Client: The target is a ChsH2 rubredoxin-like zinc ribbon domain-containing protein from Patulibacter.

Target sequence: MSTPLRIPICDRCALALWPPRTLCPRCGGGAWREGDGSRGRAEQTTDLTGDGAPRLATVRLDAGPVVIARAPGVAAGDRVTLSLDAGALQADPDPGSHDRG

Starting minibinder: MKKFKNMTKEELIKEMEKEFKELMKEASPKQKKQLKALYRMFKRAIEETEYDGYGIERSKDKITLALGYLEEEGEGEEPQEIFIPIAEIELEQ

The two are predicted to dock like this:
């Protein structure tokens, strides 16, 4: 079962990042709040070799970070919803964002 | 697996490019295309995010590619190296 991506945001300097860290790499703070990481835009895609290998995409999250996710059905430029499925990131295309193609 | 804590991002990317070129020497044309695309994705991730490094593991039948970062445990403690597998490419036998 997948869940929408939630990302840590440093309470001290507001840096959002993925993957989570114990200490903020920008300011050294150890306090984090949970932010919404479930929205982003795919930038690059590539298909991997091998049977059943997933498409990958780089995704710029609205919150700031770039992540790499499994991205079936995603084209470069798509708005996507990010989820975490058994420790792996997945991006699915948003229905409304496809209006522009 | 390489990790370049004291390298600039530019130096890290240059070293990664060198290693990807070595992988491509024995790769099929299809695998070369995929390695080039993965290189561009990894470069973007290192340039734009908090990843500090990369890892490449090569066996007889596959290449595993990972992105990495240093997990700091606290002030004065030795950082832990964390690698997240991103892609696996089968080598044809």

How does the binder sit?

Consultant: All structures and outcomes here are computed, not measured. The binder's second helix lies across the target's strands, with M41 nestled among target Q44, T45, T46, L56, A57 and T58. Binder D52, Y69 and E71 meet the target loop carrying P19, R21 and T22. Each round is compared with the parent sequence, the best design so far.

Client: Binder E48 forms a salt bridge with target R60 and touches V66; binder E90 grazes target T49 and G50. Does E48W+E90K improve binding?

Consultant: No, predicted binding stays roughly level, so the parent stands. K90 makes no lasting contact, while W48 rests against target R60 and V66, perhaps replacing charge pairing with packing.

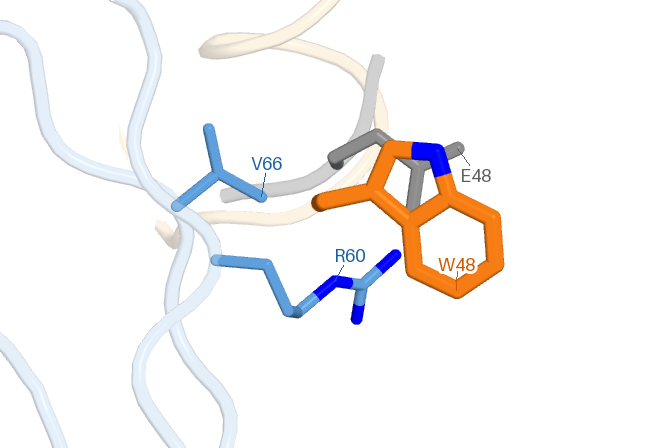
E48W beside target R60 and V66, with the old side chain gray, the new orange and target residues blue. The close-ups each come from a single predicted structure, whose polar contacts are dashed; only those that persist from model to model count as bonds in the text.

Client: Binder Y51 leans on target P19. Does Y51L gain or lose affinity?

Consultant: Neither, as modelled, and it is not kept. Leucine only brushes that proline, but binder I84 now meets it, possibly compensating.

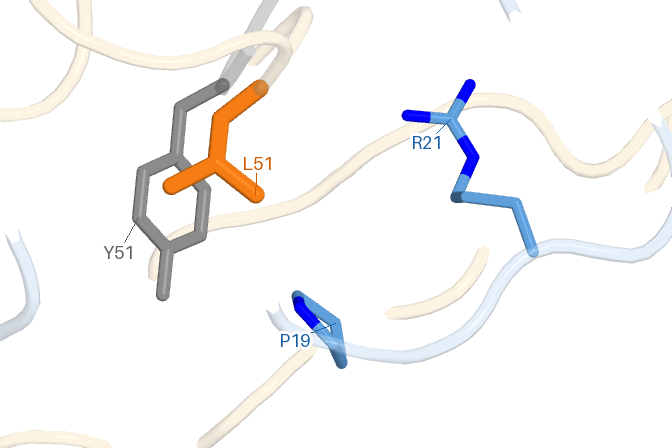
Y51L with target P19 and R21.

Client: Binder Q34 hydrogen-bonds to target D47's backbone, Y51 touches target P19, and E71 hydrogen-bonds to target T22. Is Q34R+Y51N+E71I stronger, weaker or unchanged?

Consultant: Far weaker in prediction, and dropped. No reliable pose emerges, so contacts cannot identify the culprit.

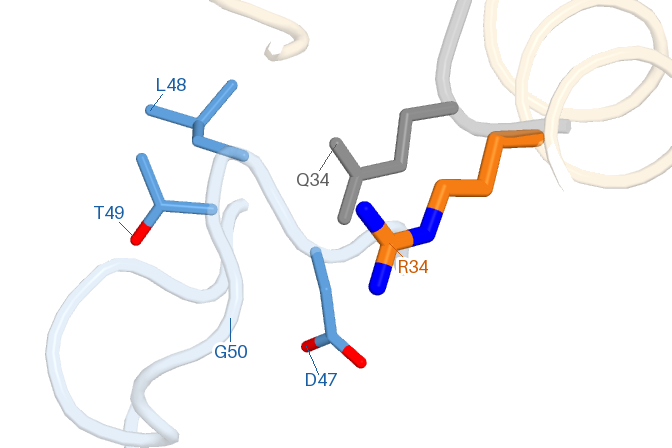
Q34R with target D47, L48, T49 and G50.

Client: Binder K30 touches target T49, R40 skims target Q44, and M41 sits against the strands. Is K30S+R40L+M41S deleterious?

Consultant: Yes, it is predicted to be, and is discarded. Its placement is uncertain, though serine plausibly leaves methionine's space unfilled.

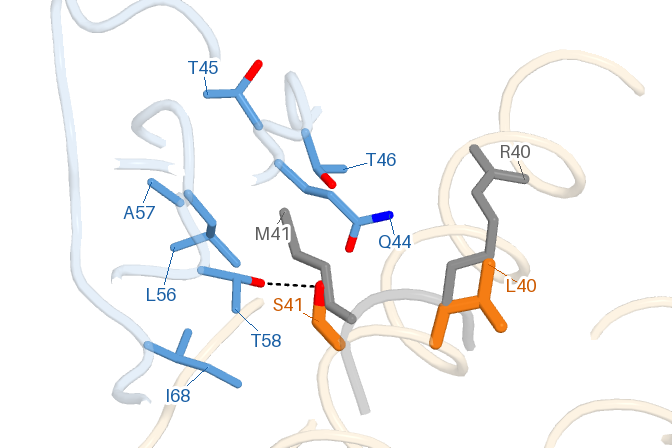
M41S and R40L with target Q44, T45, T46, L56, A57, T58 and I68.

Client: Binder F42 and I86 both contact target I68; binder Q31 has no steady partner. Does Q31G+F42I+I86M stick better?

Consultant: No, computed binding worsens, and the parent stays. The pose is doubtful; altered packing or glycine loosening the helix could be responsible.

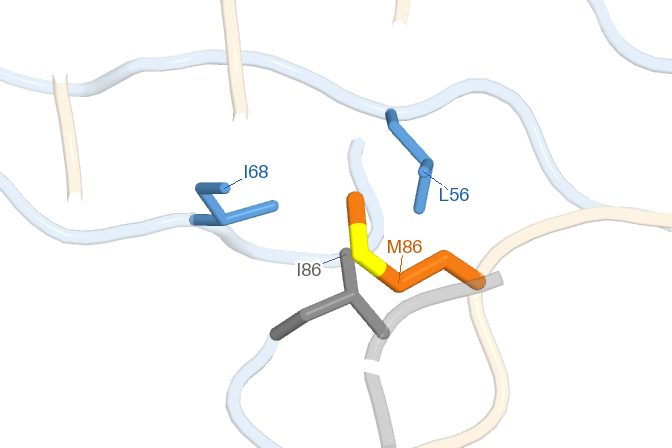
I86M with target L56 and I68.

Client: Binder M41 covers the strands, T49 touches target V66, and D52 pairs with target R21. Does M41K+T49F+D52W gain affinity or lose it?

Consultant: It loses much predicted affinity and is dropped. Without a trustworthy pose, burying lysine's charge is only one suspect.

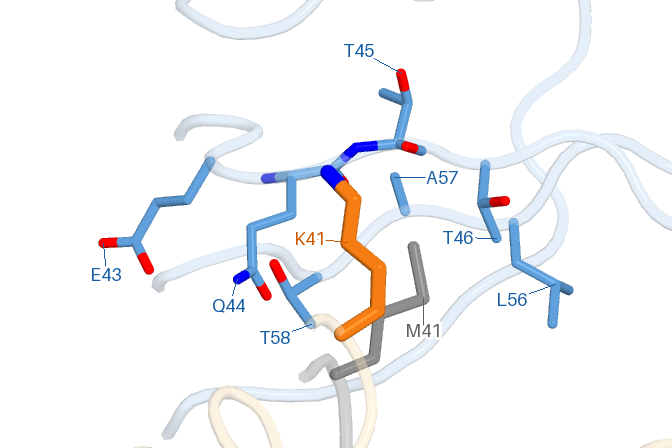
M41K laid onto the earlier design's pose, with target E43, Q44, T45, T46, L56, A57 and T58.

Client: Binder T49 rests on target V66, and binder E75 has no regular contact. Is T49S+E75P stronger, weaker or the same?

Consultant: Stronger, as computed, and it becomes the parent. S49 grazes target P65 and V66, P75 grazes target L23, and binder E50 reaches target L15. Proline may steady its loop, but neither mutation is isolated.

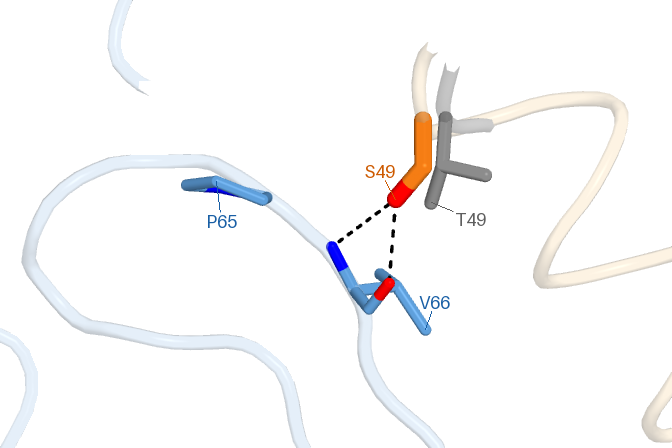
T49S with target P65 and V66.

Client: Binder E72 lightly touches target T22 and L23. Is E72Q deleterious?

Consultant: No, it is predicted to help and is carried forward. Q72 settles against target L23, probably because a neutral amide suits a greasy neighbor better than a charge does.

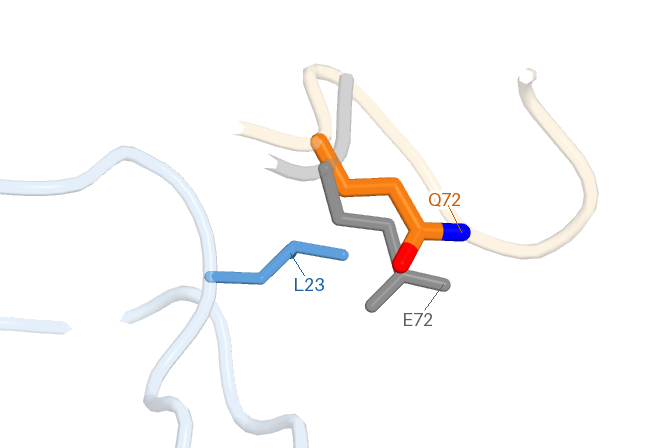
E72Q with target L23.

Client: Binder R44 pairs with target E43 but lies near positive R60. Binder A45 touches target I68, and Q31 remains free. Does Q31E+R44E+A45L bind better?

Consultant: Yes, modelled binding improves, giving a new parent. L45 spreads over target T58, V66, V67 and I68. E44 hydrogen-bonds to target Q44 and T58, despite E43's like charge, and E31 stays unengaged. Fuller hydrophobic packing and the new bonds may both contribute.

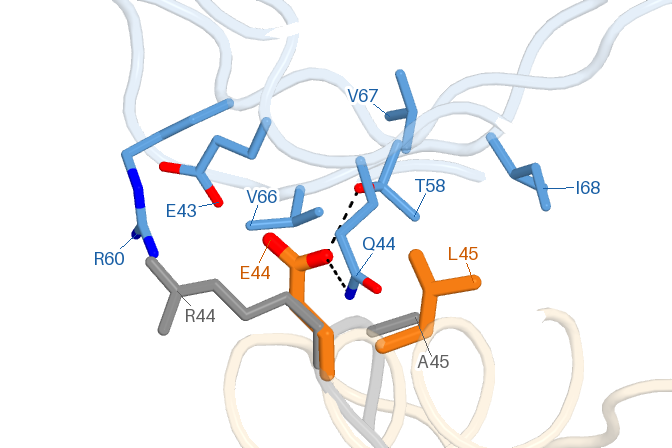
R44E and A45L with target E43, Q44, T58, R60, V66, V67 and I68.

Client: Binder E48 still pairs with target R60, and E90 touches target G50. Does E48Y+E90Q gain or lose?

Consultant: Neither; predicted affinity holds, as does the parent. Y48 lies against target R60 and V66, with a backbone hydrogen bond to V66, while Q90 hardly engages. Again a ring seems to substitute for the salt bridge.

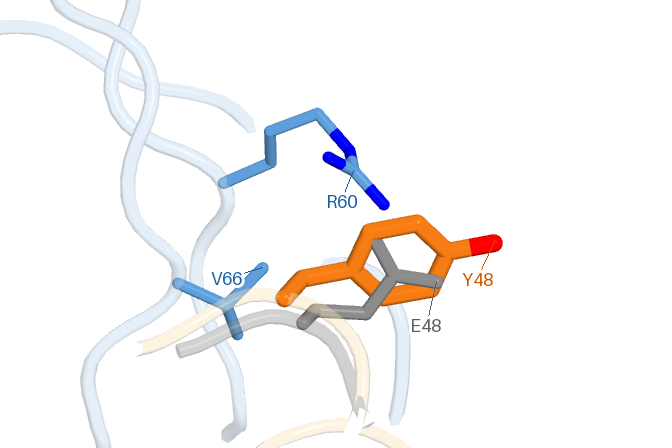
E48Y with target R60 and V66.

Client: Binder E71 pairs with target R21 and hydrogen-bonds to T22. Is E71R stronger, weaker or unchanged?

Consultant: Unchanged in prediction, and not adopted. R71 merely skims target T22, and binder D52 also loses its salt bridge. New hydrogen bonds from binder Q72 and E73 to target L23 and T22 may compensate.

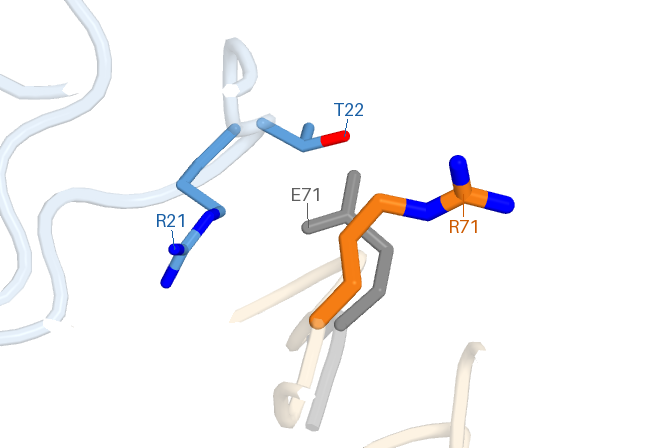
E71R with target R21 and T22.

Client: Binder Q34 now touches target L48 and hydrogen-bonds to T49; binder G74 brushes target L23. Is Q34N+G74V harmful?

Consultant: Yes, by prediction, so it is dropped. N34 keeps the hydrogen bonds but packs less against target T49, and V74 loses contact. Shorter reach or a strained loop could explain it.

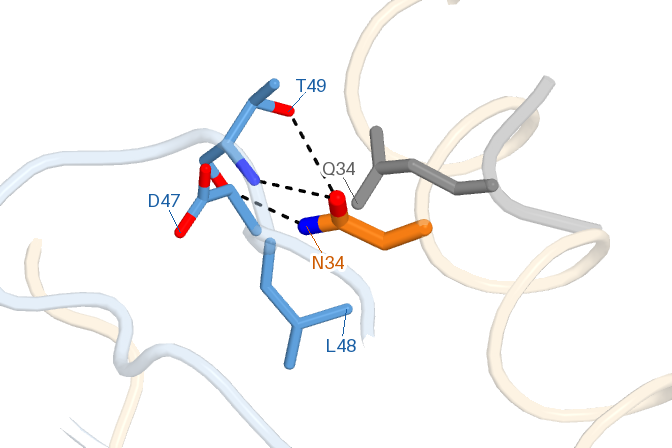
Q34N with target D47, L48 and T49.

Client: Binder Y69 lies against target P19 and R21. Does Y69K improve binding?

Consultant: No, computed binding weakens, and tyrosine stays. Lysine keeps both neighbors and hydrogen-bonds to target P20's backbone, but a ring likely suits proline and arginine better than a positive chain does.

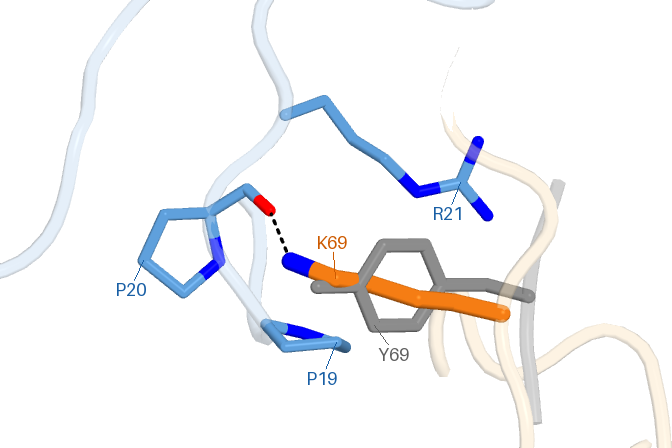
Y69K with target P19, P20 and R21.

Client: Binder Q34 bonds to target T49, E50 touches target L15 and P25, and D52 pairs with target R21. Does Q34H+E50R+D52S gain or lose affinity?

Consultant: It loses predicted affinity and is set aside. H34 bonds to target D47 instead, S52 loses the salt bridge, and R50 approaches positive target R26. Repulsion may add to the lost interactions.

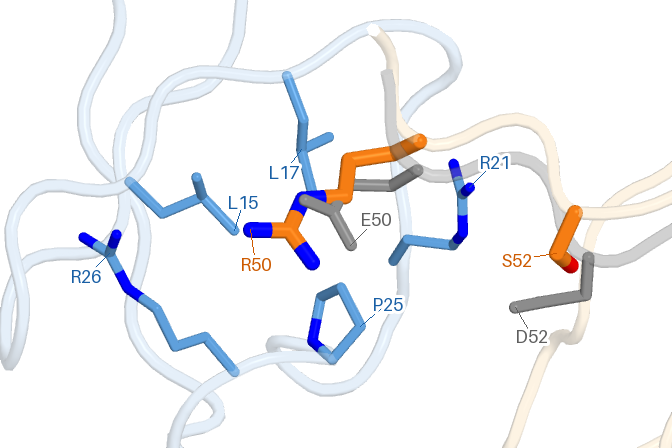
E50R and D52S with target L15, L17, R21, P25 and R26.

Client: Binder F4 has no steady contact, E50 touches target L15 and P25, and E90 meets target G50. Is F4M+E50Q+E90M stronger, weaker or level?

Consultant: Stronger, as modelled, and all three are kept. Q50 hydrogen-bonds to target W18's backbone and shifts onto P65 and V66. M90 still meets target G50, and M4 stays free. The amide's new fit could help, though it is not isolated.

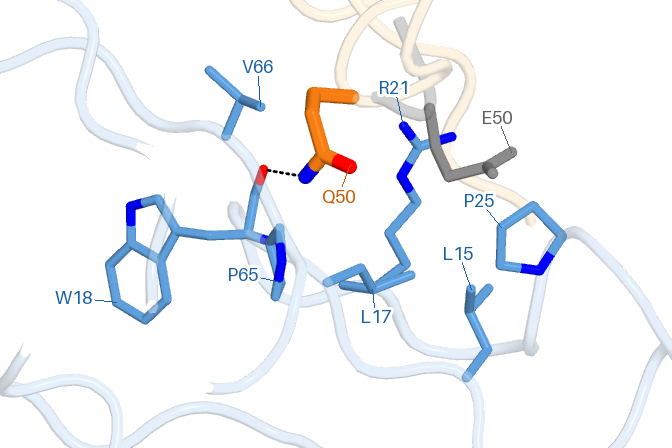
E50Q with target L15, L17, W18, R21, P25, P65 and V66.

Client: Given binder Q50's bond to target W18, is Q50F deleterious?

Consultant: No, it is predicted to be neutral, and Q50 stays. Phenylalanine lies against target L15, L17, P25 and R26, apparently trading that bond for packing.

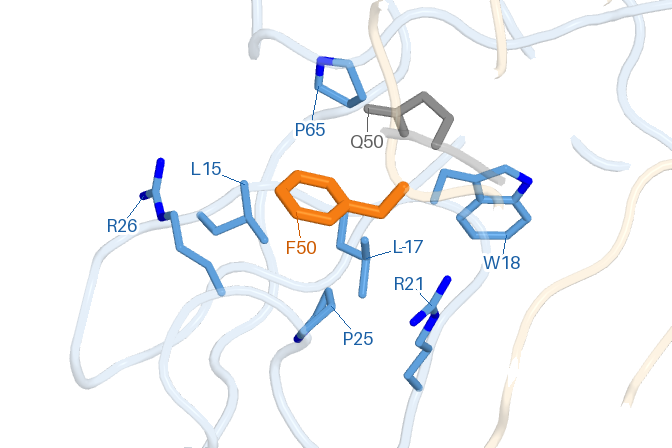
Q50F with target L15, L17, W18, R21, P25, R26 and P65.

Client: Binder Q34 bonds to target T49, E44 bonds to target Q44 and T58, and E73 skims target T22. Does Q34E+E44P+E73L stick better?

Consultant: No, predicted binding falls, and it is discarded. E34 retains its backbone bond to target T49, and L73 remains peripheral. P44 loses glutamate's hydrogen bonds and may distort the helix.

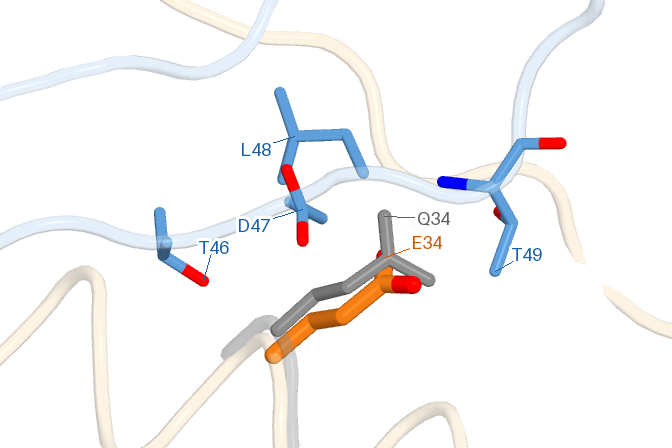
Q34E with target T46, D47, L48 and T49.

Client: Binder L70 grazes target R21, while E71 touches it and bonds to target T22. Does L70W+E71N gain or lose?

Consultant: Neither; computed affinity is conserved, and the parent remains. W70 stays marginal, while N71 preserves the bonds to target T22, suggesting the charge is dispensable.

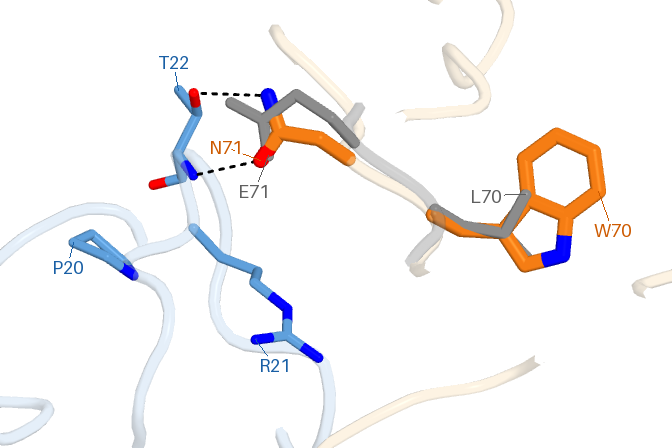
E71N and L70W with target P20, R21 and T22.

Client: Binder Q34 touches target L48 and bonds to T49. Is Q34E alone stronger, weaker or unchanged?

Consultant: Unchanged in prediction, and not kept. Glutamate preserves those contacts, so the earlier loss with Q34E+E44P+E73L probably involves the other mutations.

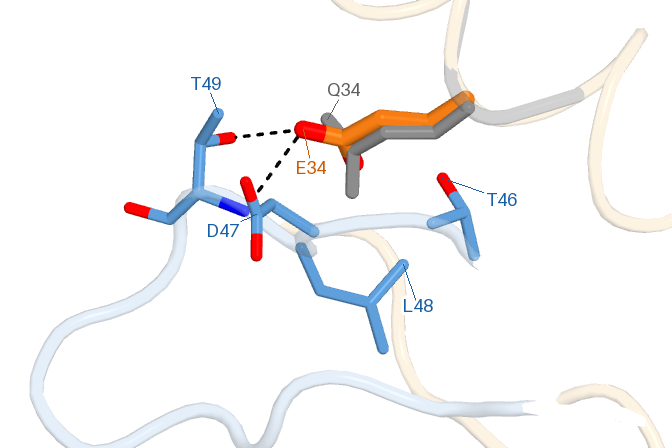
Q34E with target T46, D47, L48 and T49.

Client: Which design is best overall?

Consultant: The one carrying F4M+Q31E+R44E+A45L+T49S+E50Q+E72Q+E75P+E90M. It is predicted to bind far better than the start, with a confidently modelled interface.

Final sequence: MKKMKNMTKEELIKEMEKEFKELMKEASPKEKKQLKALYRMFKELIEESQYDGYGIERSKDKITLALGYLEQEGPGEEPQEIFIPIAEIMLEQ

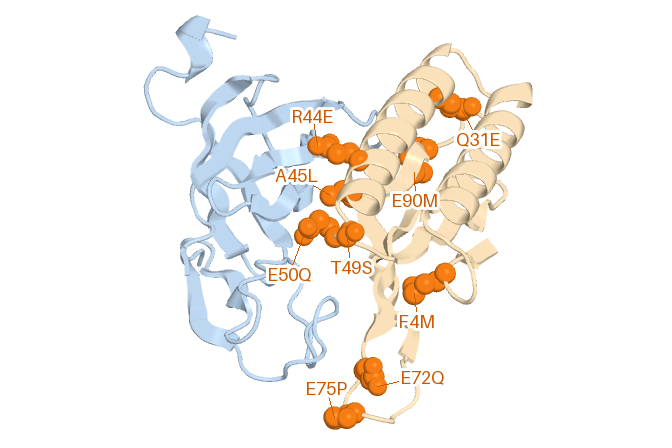
The final complex, target pale blue and binder pale orange, with side chains that differ from the start as orange spheres.

Client: What does this target want from a binder?

Consultant: The predictions favor hydrophobic side chains over the target's strands: binder M41 and L45 cover the surface around target T58 and I68, with I86 alongside. Binder E44 adds hydrogen bonds, and glutamine or glutamate at 34 reaches target T49. Against the target's loop, they favor aromatic Y69 beside P19 and R21, and neutral Q72 beside L23. Binder position 48 accepts glutamate or an aromatic ring, 50 accepts glutamine or phenylalanine, and 51 and 71 tolerate some change.

They disfavor lysine at binder position 69. Serine or lysine at 41, proline at 44 and arginine at 50 also look unwise, though those appear only alongside other mutations.